Client: Which surface of the target, an ESAT-6-like protein from Arthrobacter, does this antibody Fv cover?

Target: MAAAEGTFDPAICAPHGFEVHDLARRVAQCADEADGVLSQLGRLLMEQWQSPAGDAYRRTLAVHMGSLRNARDALQEASAVVTRHAMELAAVTRRGF

Starting design: VH: QVQLQQSGAELVRAGSSVKMSCKASGYPIALPRMNWVKQRPGQGLEWIGYIEPITGTASYNEKFKGKTTLTVDRSSSTAYMQLRSLTSEDAAVYFCARAGKDSPRSSGYAFDSWGQGTTLTVSS VL: DIQMTQTTSSLSASLGDRVTISCRASQDIKNRLNWYQQKPDGTVKLLIYYASNLESGVPSRFSGSGSGTDYSLTISNLEHEDIATYFCQQHLVKPYTFGGGTKLEIK

Computed backbone of the complex, before any changes:
């Protein structure tokens, strides 16, 4: 590891590495916002409204909440993958590759 | 009060299949994901997967694809896990766990209610 | 898969002690970490979610801390009822892996 630390030229890879970190952060923010919406939808289930119409409402809302959970999961995982890629790129740059 | 009541202990021959149940009460089963977790004796916990009760779709740990099938019957508020082609490696305690915690940045990830576990023993 | 490592598999302490249980992830998990307690009878309950939030009904002597790859569960003023095995679990990336567990005993 001797030559890697002080010999990197971050300028060669900096725009791509910096932009990739920024994208990962933005994707994570979208996942966090989806989490916030899921919480809000949970409070709108209208559990006191016990009728066939209320049941249909909750069923529809549950389907949408499920879709949003899936999207949130995908965004969170995508951010993690992008972040790992950026770390690998930084490690290659540090080695002087 | 949220309760997850699991079916009783199973003794099953190698090569056969088993289906165990997890009955939910105290909340509408349709909304939270129902997770399943494996624990071999004296060992840690392994996430198997979950089912989305409203759609009936499941997401599996790749290690358990082909071994397990997760289903739910919303009318009886019961989730099921079937294990096929049993071997000694499948002998374990199996938990169902509701991911019902509603919290920013972690909605639906924390297992806030657990069943008591179903012990599976596999005989030769 | 993200590996979750609890290097201490067994830990012995006295009543009233403060103990810290460590959990390390193989990559940054951004506080997407839960702590669970499994009592000797096999029952499991949630203690901490999102690294540091105390679950409802859990005594305040339990606390969670950490960030990035390194997380800790701290139990202050240890009581007999705290005899259990403690597991961390990450939820950043499927599969949602658990640490190997830390068994706490009272001497």
């Amino acid at each position: 590891m001797a030559a890697a630390e002080g010999t990197f030229d971050p300028a060669i890879c900096a725009p791509h590495g910096f932009e990739v970190h920024d994208l990962a952060r933005r994707v994570a923010q979208c996942a966090d916002e989806a989490d916030g919406v899921l919480s809000q939808l949970g409070r709108l289930l209208m559990e006191q409204w016990q009728s066939p119409a209320g049941d249909a409402y909750r069923r529809t809302l549950a389907v949408h909440m499920g879709s949003l959970r899936n999207a949130r999961d995908a965004l969170q995982e995508a951010s993690a993958v992008v972040t790992r890629h950026a770390m690998e790129l930084a490690a290659v740059t540090r080695r002087g590759f | 009060q949220v309760q997850l009541q699991q079916s009783g202990a199973e003794l099953v021959r190698a090569g056969s299949s088993v289906k165990m149940s997890c009955k939910a009460s105290g909340y509408p089963i349709a909304l939270p994901r129902m997770n399943w977790v494996k624990q071999r004796p004296g060992q840690g916990l392994e996430w198997i997967g979950y089912i989305e009760p409203i759609t009936g779709t499941a997401s599996y740990n790749e290690k358990f694809k082909g071994k397990t099938t997760l289903t739910v019957d919303r009318s009886s508020s019961t989730a099921y896990m079937q294990l096929r082609s049993l071997t000694s490696e499948d002998a374990a305690v199996y938990f169902c766990a509701r991911a019902g915690k509603d919290s920013p940045r972690s909605s639906g990830y924390a297992f806030d209610s657990w069943g008591q576990g179903t012990t599976l023993t596999v005989s030769s | 898969d993200i590996q979750m490592t609890q290097t201490t598999s067994s830990l012995s302490a006295s009543l009233g002690d403060r103990v810290t249980i460590s959990c390390r992830a193989s990559q940054d998990i951004k506080n997407r970490l839960n702590w669970y307690q499994q009592k000797p009878d096999g029952t499991v309950k949630l203690l901490i979610y999102y690294a540091s939030n105390l679950e409802s009904g859990v005594p305040s002597r339990f606390s969670g801390s950490g960030s990035g790859t390194d997380y800790s569960l701290t139990i202050s003023n240890l009581e007999h009822e705290d005899i259990a095995t403690y597991f961390c679990q990450q939820h950043l990336v499927k599969p949602y892996t658990f640490g190997g567990g830390t068994k706490l005993e009272i001497k």

Consultant: A mostly helical face, with acidic D32 and D35 on one stretch and R69, R72, D73 and Q76 on another. Numbering runs sequentially along each chain. Residues marked heavy or light are the binder's, and the rest are the target's. All structures and binding changes here are computed predictions, not observations.

Client: Heavy R33 touches R69, hydrogen-bonds to N70 and forms a salt bridge with D73. Heavy Y109 hydrogen-bonds to R72, D73 and Q76. How would you classify the effect of heavy R33E/Y109D on binding?

Consultant: Sharply decreased, by prediction, with no reliable placement on the target. Putting two acids near D73 may cause repulsion.

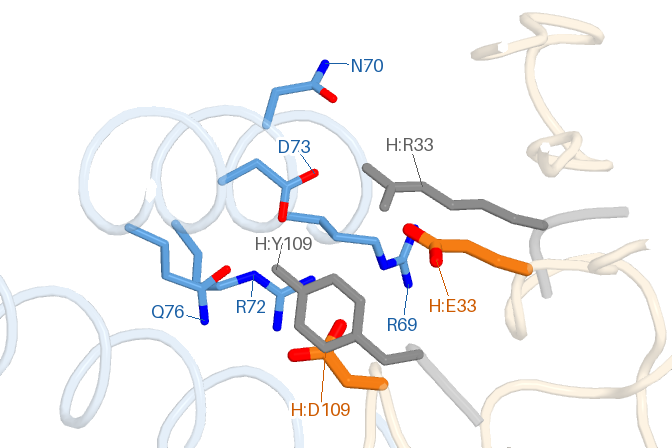
Heavy R33E/Y109D near R69, D73 and Q76, with old side chains gray, new ones orange and target residues blue. Here and below, any dashes link polar atoms that lie close in one sampled model; a bond that most other predictions lack is treated as absent in the text.

Client: Heavy R105 forms a salt bridge with D32, and light L92 rests against Q76 and A80. Does heavy R105G with light L92N enhance binding?

Consultant: No, predicted binding falls steeply. The glycine makes no lasting contact, the asparagine keeps only Q76, and the binder moves. Losing the salt bridge and the leucine's contacts could both matter.

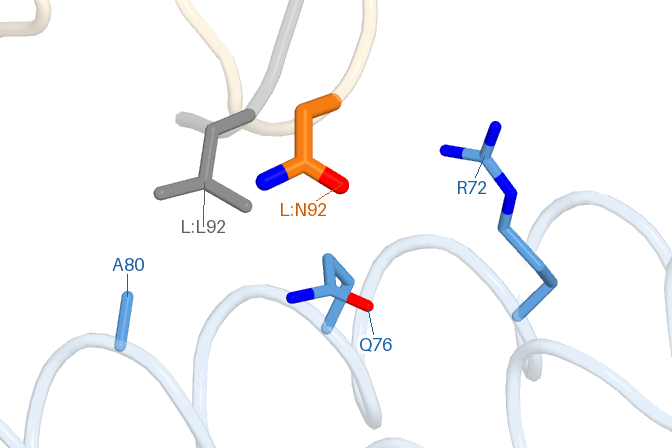
Light L92N with R72, Q76 and A80.

Client: Heavy I54 lies against A62 and V63, while heavy T55 has no stable partner. Say whether heavy I54V/T55N raises binding.

Consultant: It does in the model, and this variant becomes the working design. Valine keeps the same small hydrophobic partners and asparagine finds none, so the contacts don't explain the gain.

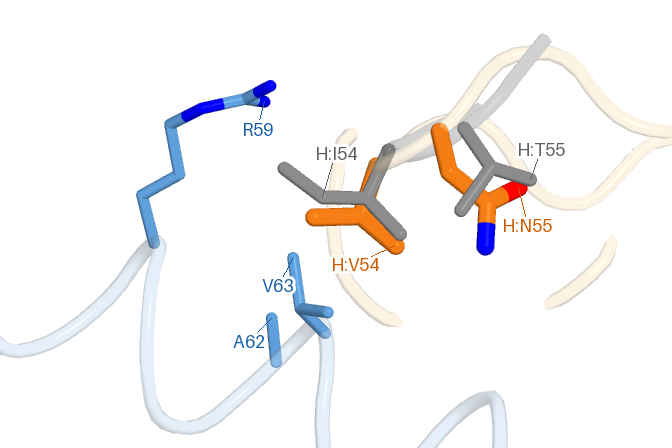
Heavy I54V/T55N near R59, A62 and V63.

Client: Light K30 only grazes T83, and heavy R33 still engages R69, N70 and D73. Would heavy R33H with light K30H be worth keeping?

Consultant: No, predicted binding declines greatly. Light H30 reaches A24, R25 and A28 and hydrogen-bonds to T83, but heavy H33 bonds only to R69. Losing N70 and D73 may outweigh the new contacts.

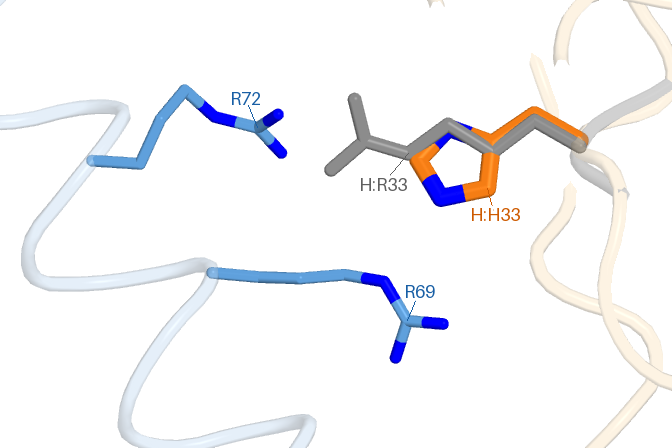
Heavy R33H by R69 and R72, with the old binder overlaid on the new pose.

Client: Light R32 has a salt bridge to D32 and a hydrogen bond to Q76. Is the interaction likely to be reinforced by light R32T with heavy R33F, which replaces D73's partner?

Consultant: No, likely badly undermined, and the model cannot settle on a complex. Neither replacement is charged, so both acids would lose an arginine partner together.

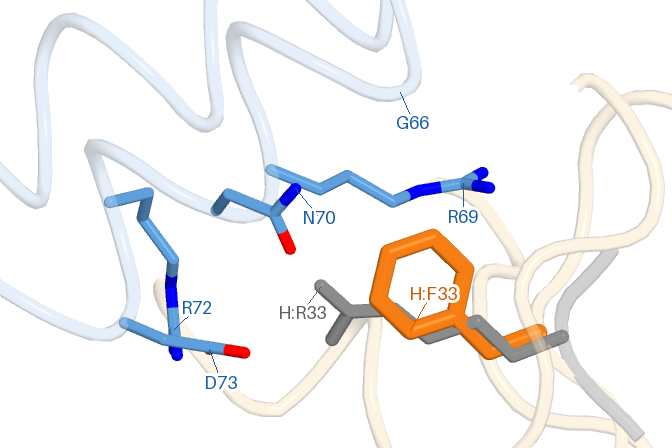
Heavy R33F near R69, N70 and D73.

Client: Heavy D102 forms salt bridges with R69 and R72, touches L38 and sits near the like-charged D35. Is heavy D102M an improvement alongside light R32F, at the position linking D32 and Q76?

Consultant: No, a large predicted regression, again without a trustworthy pose. Both swaps remove charge pairing, though light R32 is the position shared with the previous variant.

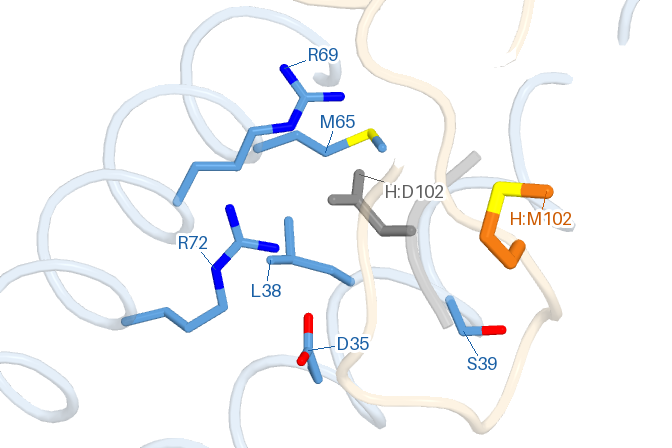
Heavy D102M among D35, L38, R69 and R72, with the variant overlaid on the earlier pose.

Client: Take heavy D102 again, beside R69 and R72, and light K30, at the edge of T83. How does heavy D102F with light K30F affect binding?

Consultant: Predicted binding increases, making this the working design. Heavy F102 meets M65, and light F30 spreads over H21, A24, R25 and A28. Alanines leave room for a ring against the helix, and removing the aspartate may ease repulsion from D35. Either swap could be responsible, but the aspartate's salt bridges appear dispensable.

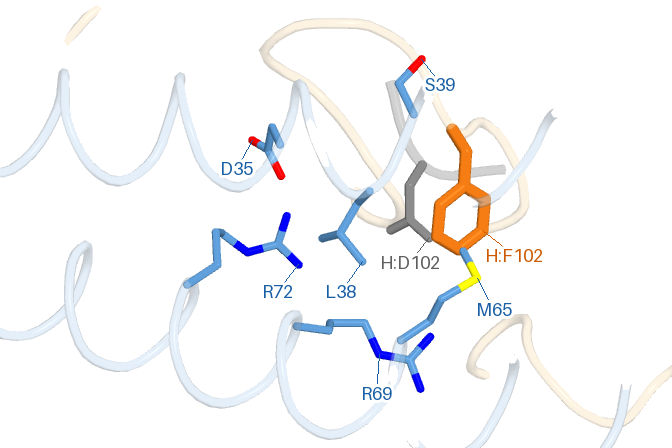
Heavy D102F among D35, L38, M65 and R69.

Client: Light F30 now covers that patch, and heavy R105 leans on D32. Does heavy R105N with light F30T enhance binding?

Consultant: No, it reduces computed binding. Threonine retains only A28, and asparagine just skims D32 and D35. Both are probably too short to cover the same surface.

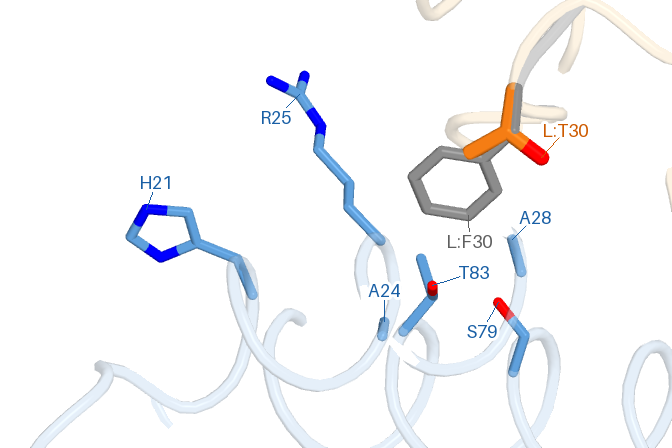
Light F30T with H21, A24, R25 and A28.

Client: Heavy P28 brushes E47. Light Q27 touches T83 and M87 and hydrogen-bonds to the A80 backbone. Does heavy P28D with light Q27W raise binding?

Consultant: It doesn't; the prediction is about flat. The aspartate has no steady partner. Tryptophan covers A80, T83, R84 and M87, but the hydrogen bond goes, and light L92 and V93 lose A80, suggesting an even trade.

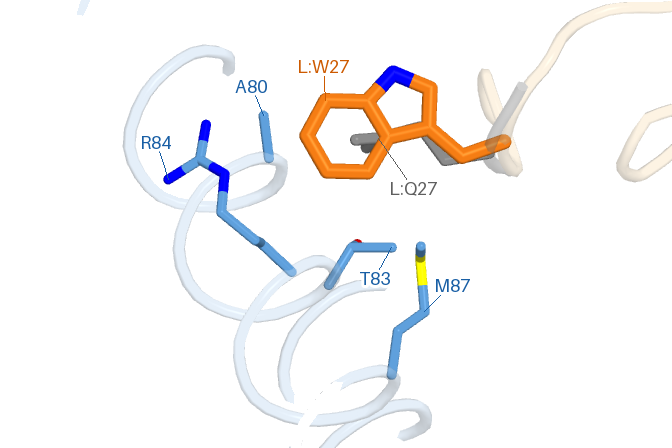
Light Q27W with A80, T83, R84 and M87.

Client: Heavy L31 touches A62 and M65, and its backbone bonds to R69. Heavy S107 nestles against D35 and L38, bonding to D35 and R72. Would heavy L31W/S107H be worth adopting?

Consultant: Not especially; modelled binding hardly changes. Tryptophan adds contact with G66 and R69, while histidine loses the serine's contacts and heavy V54 leaves A62 and V63. Gains and losses may cancel.

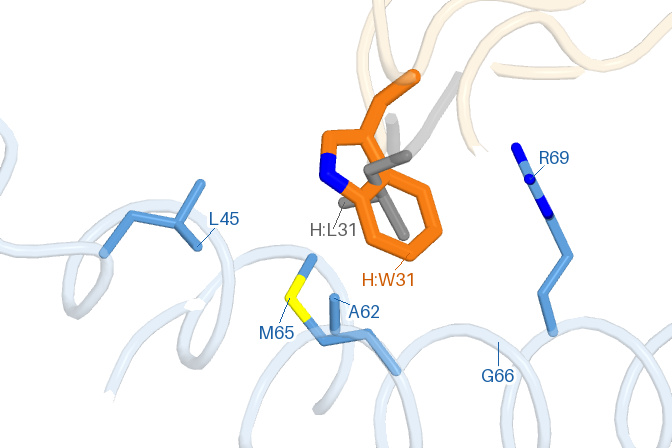
Heavy L31W with A62, M65, G66 and R69.

Client: Heavy S106 lightly touches D35, and heavy R33 retains R69, N70 and D73. Is heavy R33L/S106D likely to reinforce the interaction?

Consultant: No, it is predicted to undermine it. Leucine touches only R69, aspartate holds nothing, and the binder repositions, losing heavy L31's bond to R69. Leucine cannot hydrogen-bond through its side chain, and an acid may be unwelcome near D35.

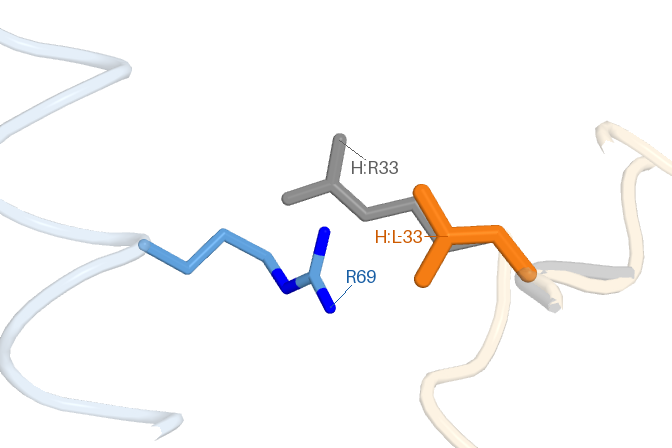
Heavy R33L by R69, with the old binder overlaid on the new pose.

Client: Light F30 spans H21 to A28, and light R32 engages A28, D32 and Q76. Does light F30I/R32K improve binding?

Consultant: No, the model shows a major regression. Isoleucine touches A24, R25 and T83 but misses H21 and A28. Lysine keeps only the D32 salt bridge, which suggests that arginine's branched, hydrogen-bonding tip offers more than charge, although the ring's loss may contribute.

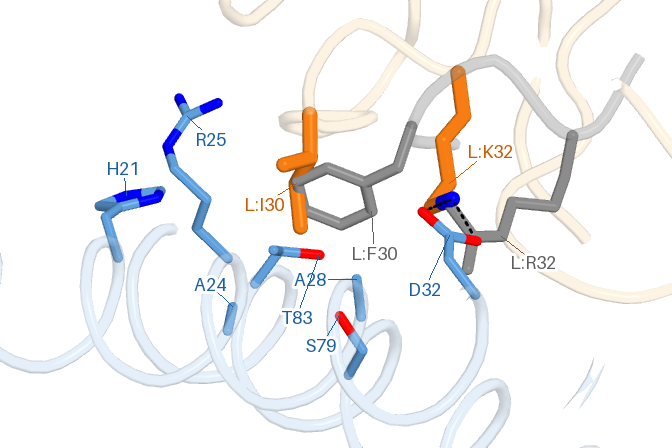
Light F30I/R32K with H21, A24, A28 and D32.

Client: Heavy P104 is in slight contact with S39. How would you classify heavy R33L/P104F, which also changes the partner of N70 and D73?

Consultant: Predicted binding is greatly decreased. Phenylalanine reaches G36, but leucine again keeps only R69 and the binder slides. That recurring movement points toward the shared leucine, while losing proline's rigidity may add to the cost.

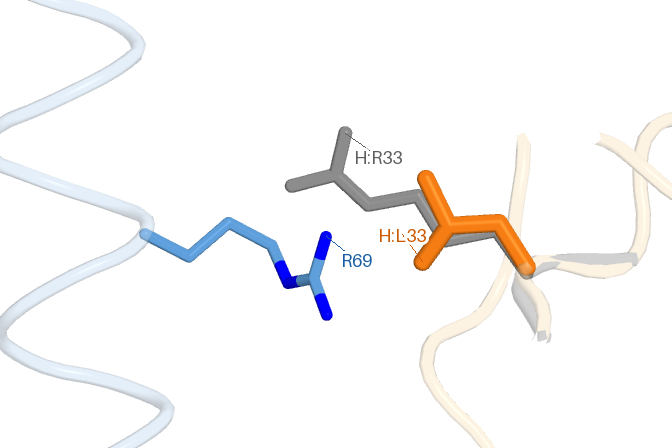
Heavy R33L beside R69, with the old binder superposed on the new pose.

Client: Heavy Y109 bonds to R72, D73 and Q76. Light L92 touches Q76 and A80, with a backbone bond to Q76. Does heavy Y109L with light L92Q enhance binding?

Consultant: Yes, it enhances predicted binding and becomes the working design. Heavy L109 simply rests on R72. Light Q92 keeps the backbone bond and adds hydrogen bonds to S79 and the Q76 backbone. Glutamine may reach partners that the shorter asparagine could not, and the tyrosine's bonds seem replaceable.

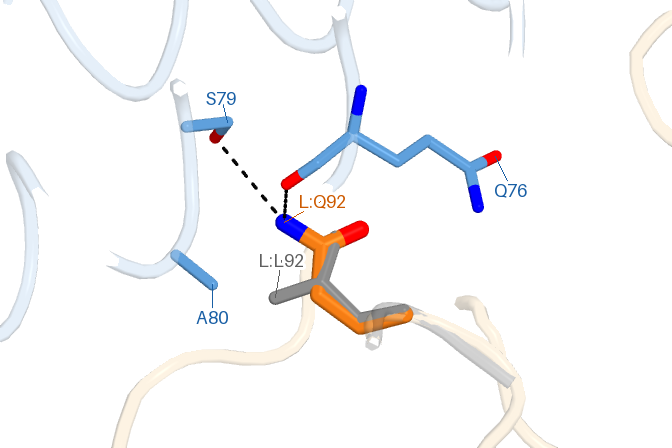
Light L92Q with Q76, S79 and A80.

Client: Light Q92 now holds Q76 and S79, and heavy P28 still brushes E47. Say whether heavy P28L with light Q92H raises binding.

Consultant: It doesn't; computed binding stays about level. Histidine gives up the added hydrogen bonds but touches A80, and leucine finds R58. Extra packing may compensate, so glutamine is not the only workable choice.

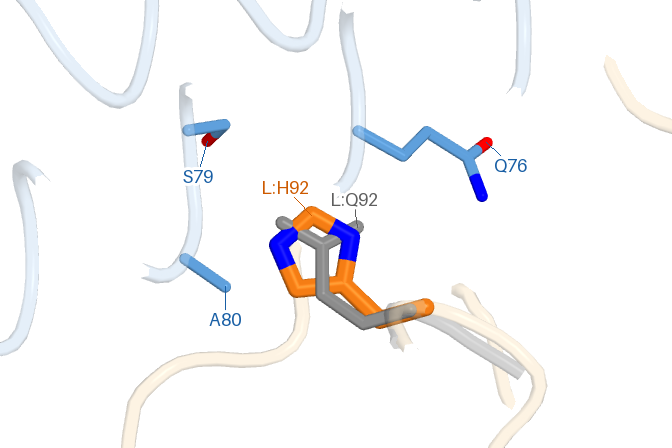
Light Q92H with Q76, S79 and A80.

Client: Heavy V54 sits against A62 and V63, and light D28 touches and hydrogen-bonds to H21. Would heavy V54K with light D28S be worth keeping?

Consultant: Not especially; the prediction scarcely moves. Lysine only grazes A62, G66 and R69, while serine preserves the H21 bond. Neither the valine's packing nor the aspartate's charge looks essential.

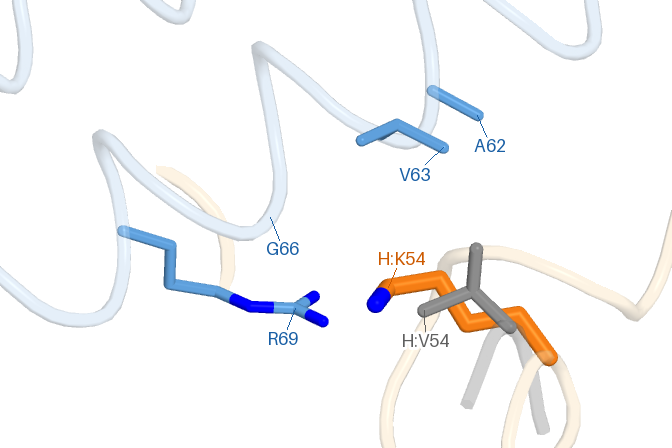
Heavy V54K with A62, V63, G66 and R69.

Client: Is heavy R33N/V54Q likely to reinforce the interaction, given arginine's links to R69, N70 and D73 and valine's to A62 and V63?

Consultant: No, it is likely left as is. Both amides hydrogen-bond to R69 in the model. Those bonds, and relief from having two arginines close together, may offset the lost contacts. The D73 salt bridge is therefore not always needed.

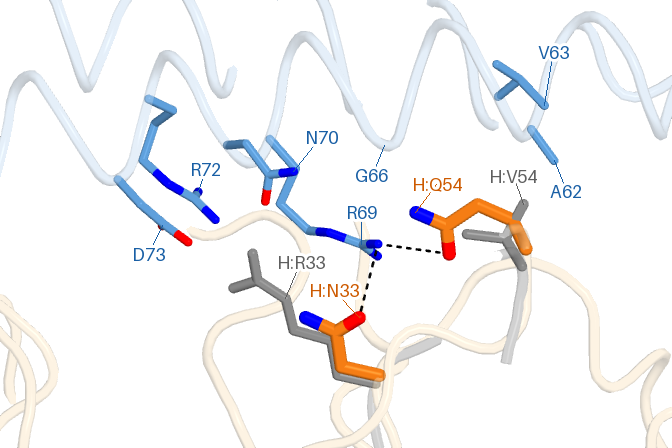
Heavy R33N/V54Q with A62, V63, R69 and D73.

Client: Which design comes out best overall?

Consultant: The one carrying heavy I54V/T55N/D102F/Y109L and light K30F/L92Q. It is predicted to bind far better than the start, with a confidently modelled interface.

Final design: VH: QVQLQQSGAELVRAGSSVKMSCKASGYPIALPRMNWVKQRPGQGLEWIGYIEPVNGTASYNEKFKGKTTLTVDRSSSTAYMQLRSLTSEDAAVYFCARAGKFSPRSSGLAFDSWGQGTTLTVSS VL: DIQMTQTTSSLSASLGDRVTISCRASQDIFNRLNWYQQKPDGTVKLLIYYASNLESGVPSRFSGSGSGTDYSLTISNLEHEDIATYFCQQHQVKPYTFGGGTKLEIK

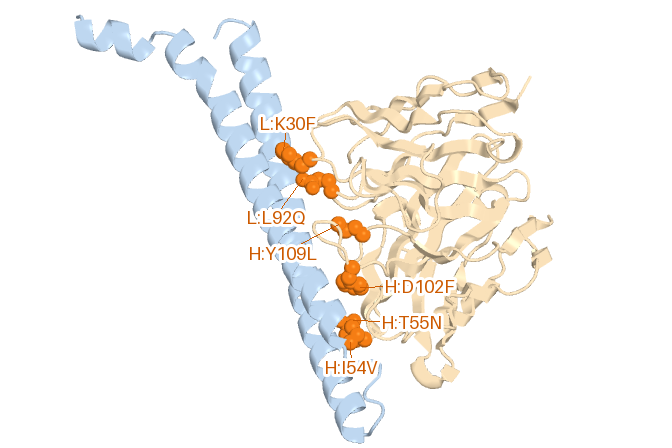
The final complex, with the target pale blue, the binder pale orange and side chains that differ from the start as orange spheres.

Client: So what does this target want from a binder?

Consultant: The predictions favor polar anchors flanked by hydrophobic cover, though every swap comes paired, so individual credit is inferred. Keep arginine at light 32, linking A28, D32 and Q76, since every variant replacing it fares far worse. Heavy R105 also seems worth retaining against D32. Heavy 33 favors arginine for N70 and D73, with asparagine tolerated alongside heavy Q54.

For cover, they favor phenylalanine at light 30, over H21 to A28, and at heavy 102, against L38 and M65. Leucine at heavy 109 suits R72, together with glutamine or histidine at light 92 beside Q76. Heavy 28 and 54 and light 27 and 28 look more permissive.

They argue against hydrophobic or acidic residues at heavy 33, acids facing D35 or D73, and smaller side chains in place of light F30. Added bulk brings no predicted gain where other contacts are lost in exchange.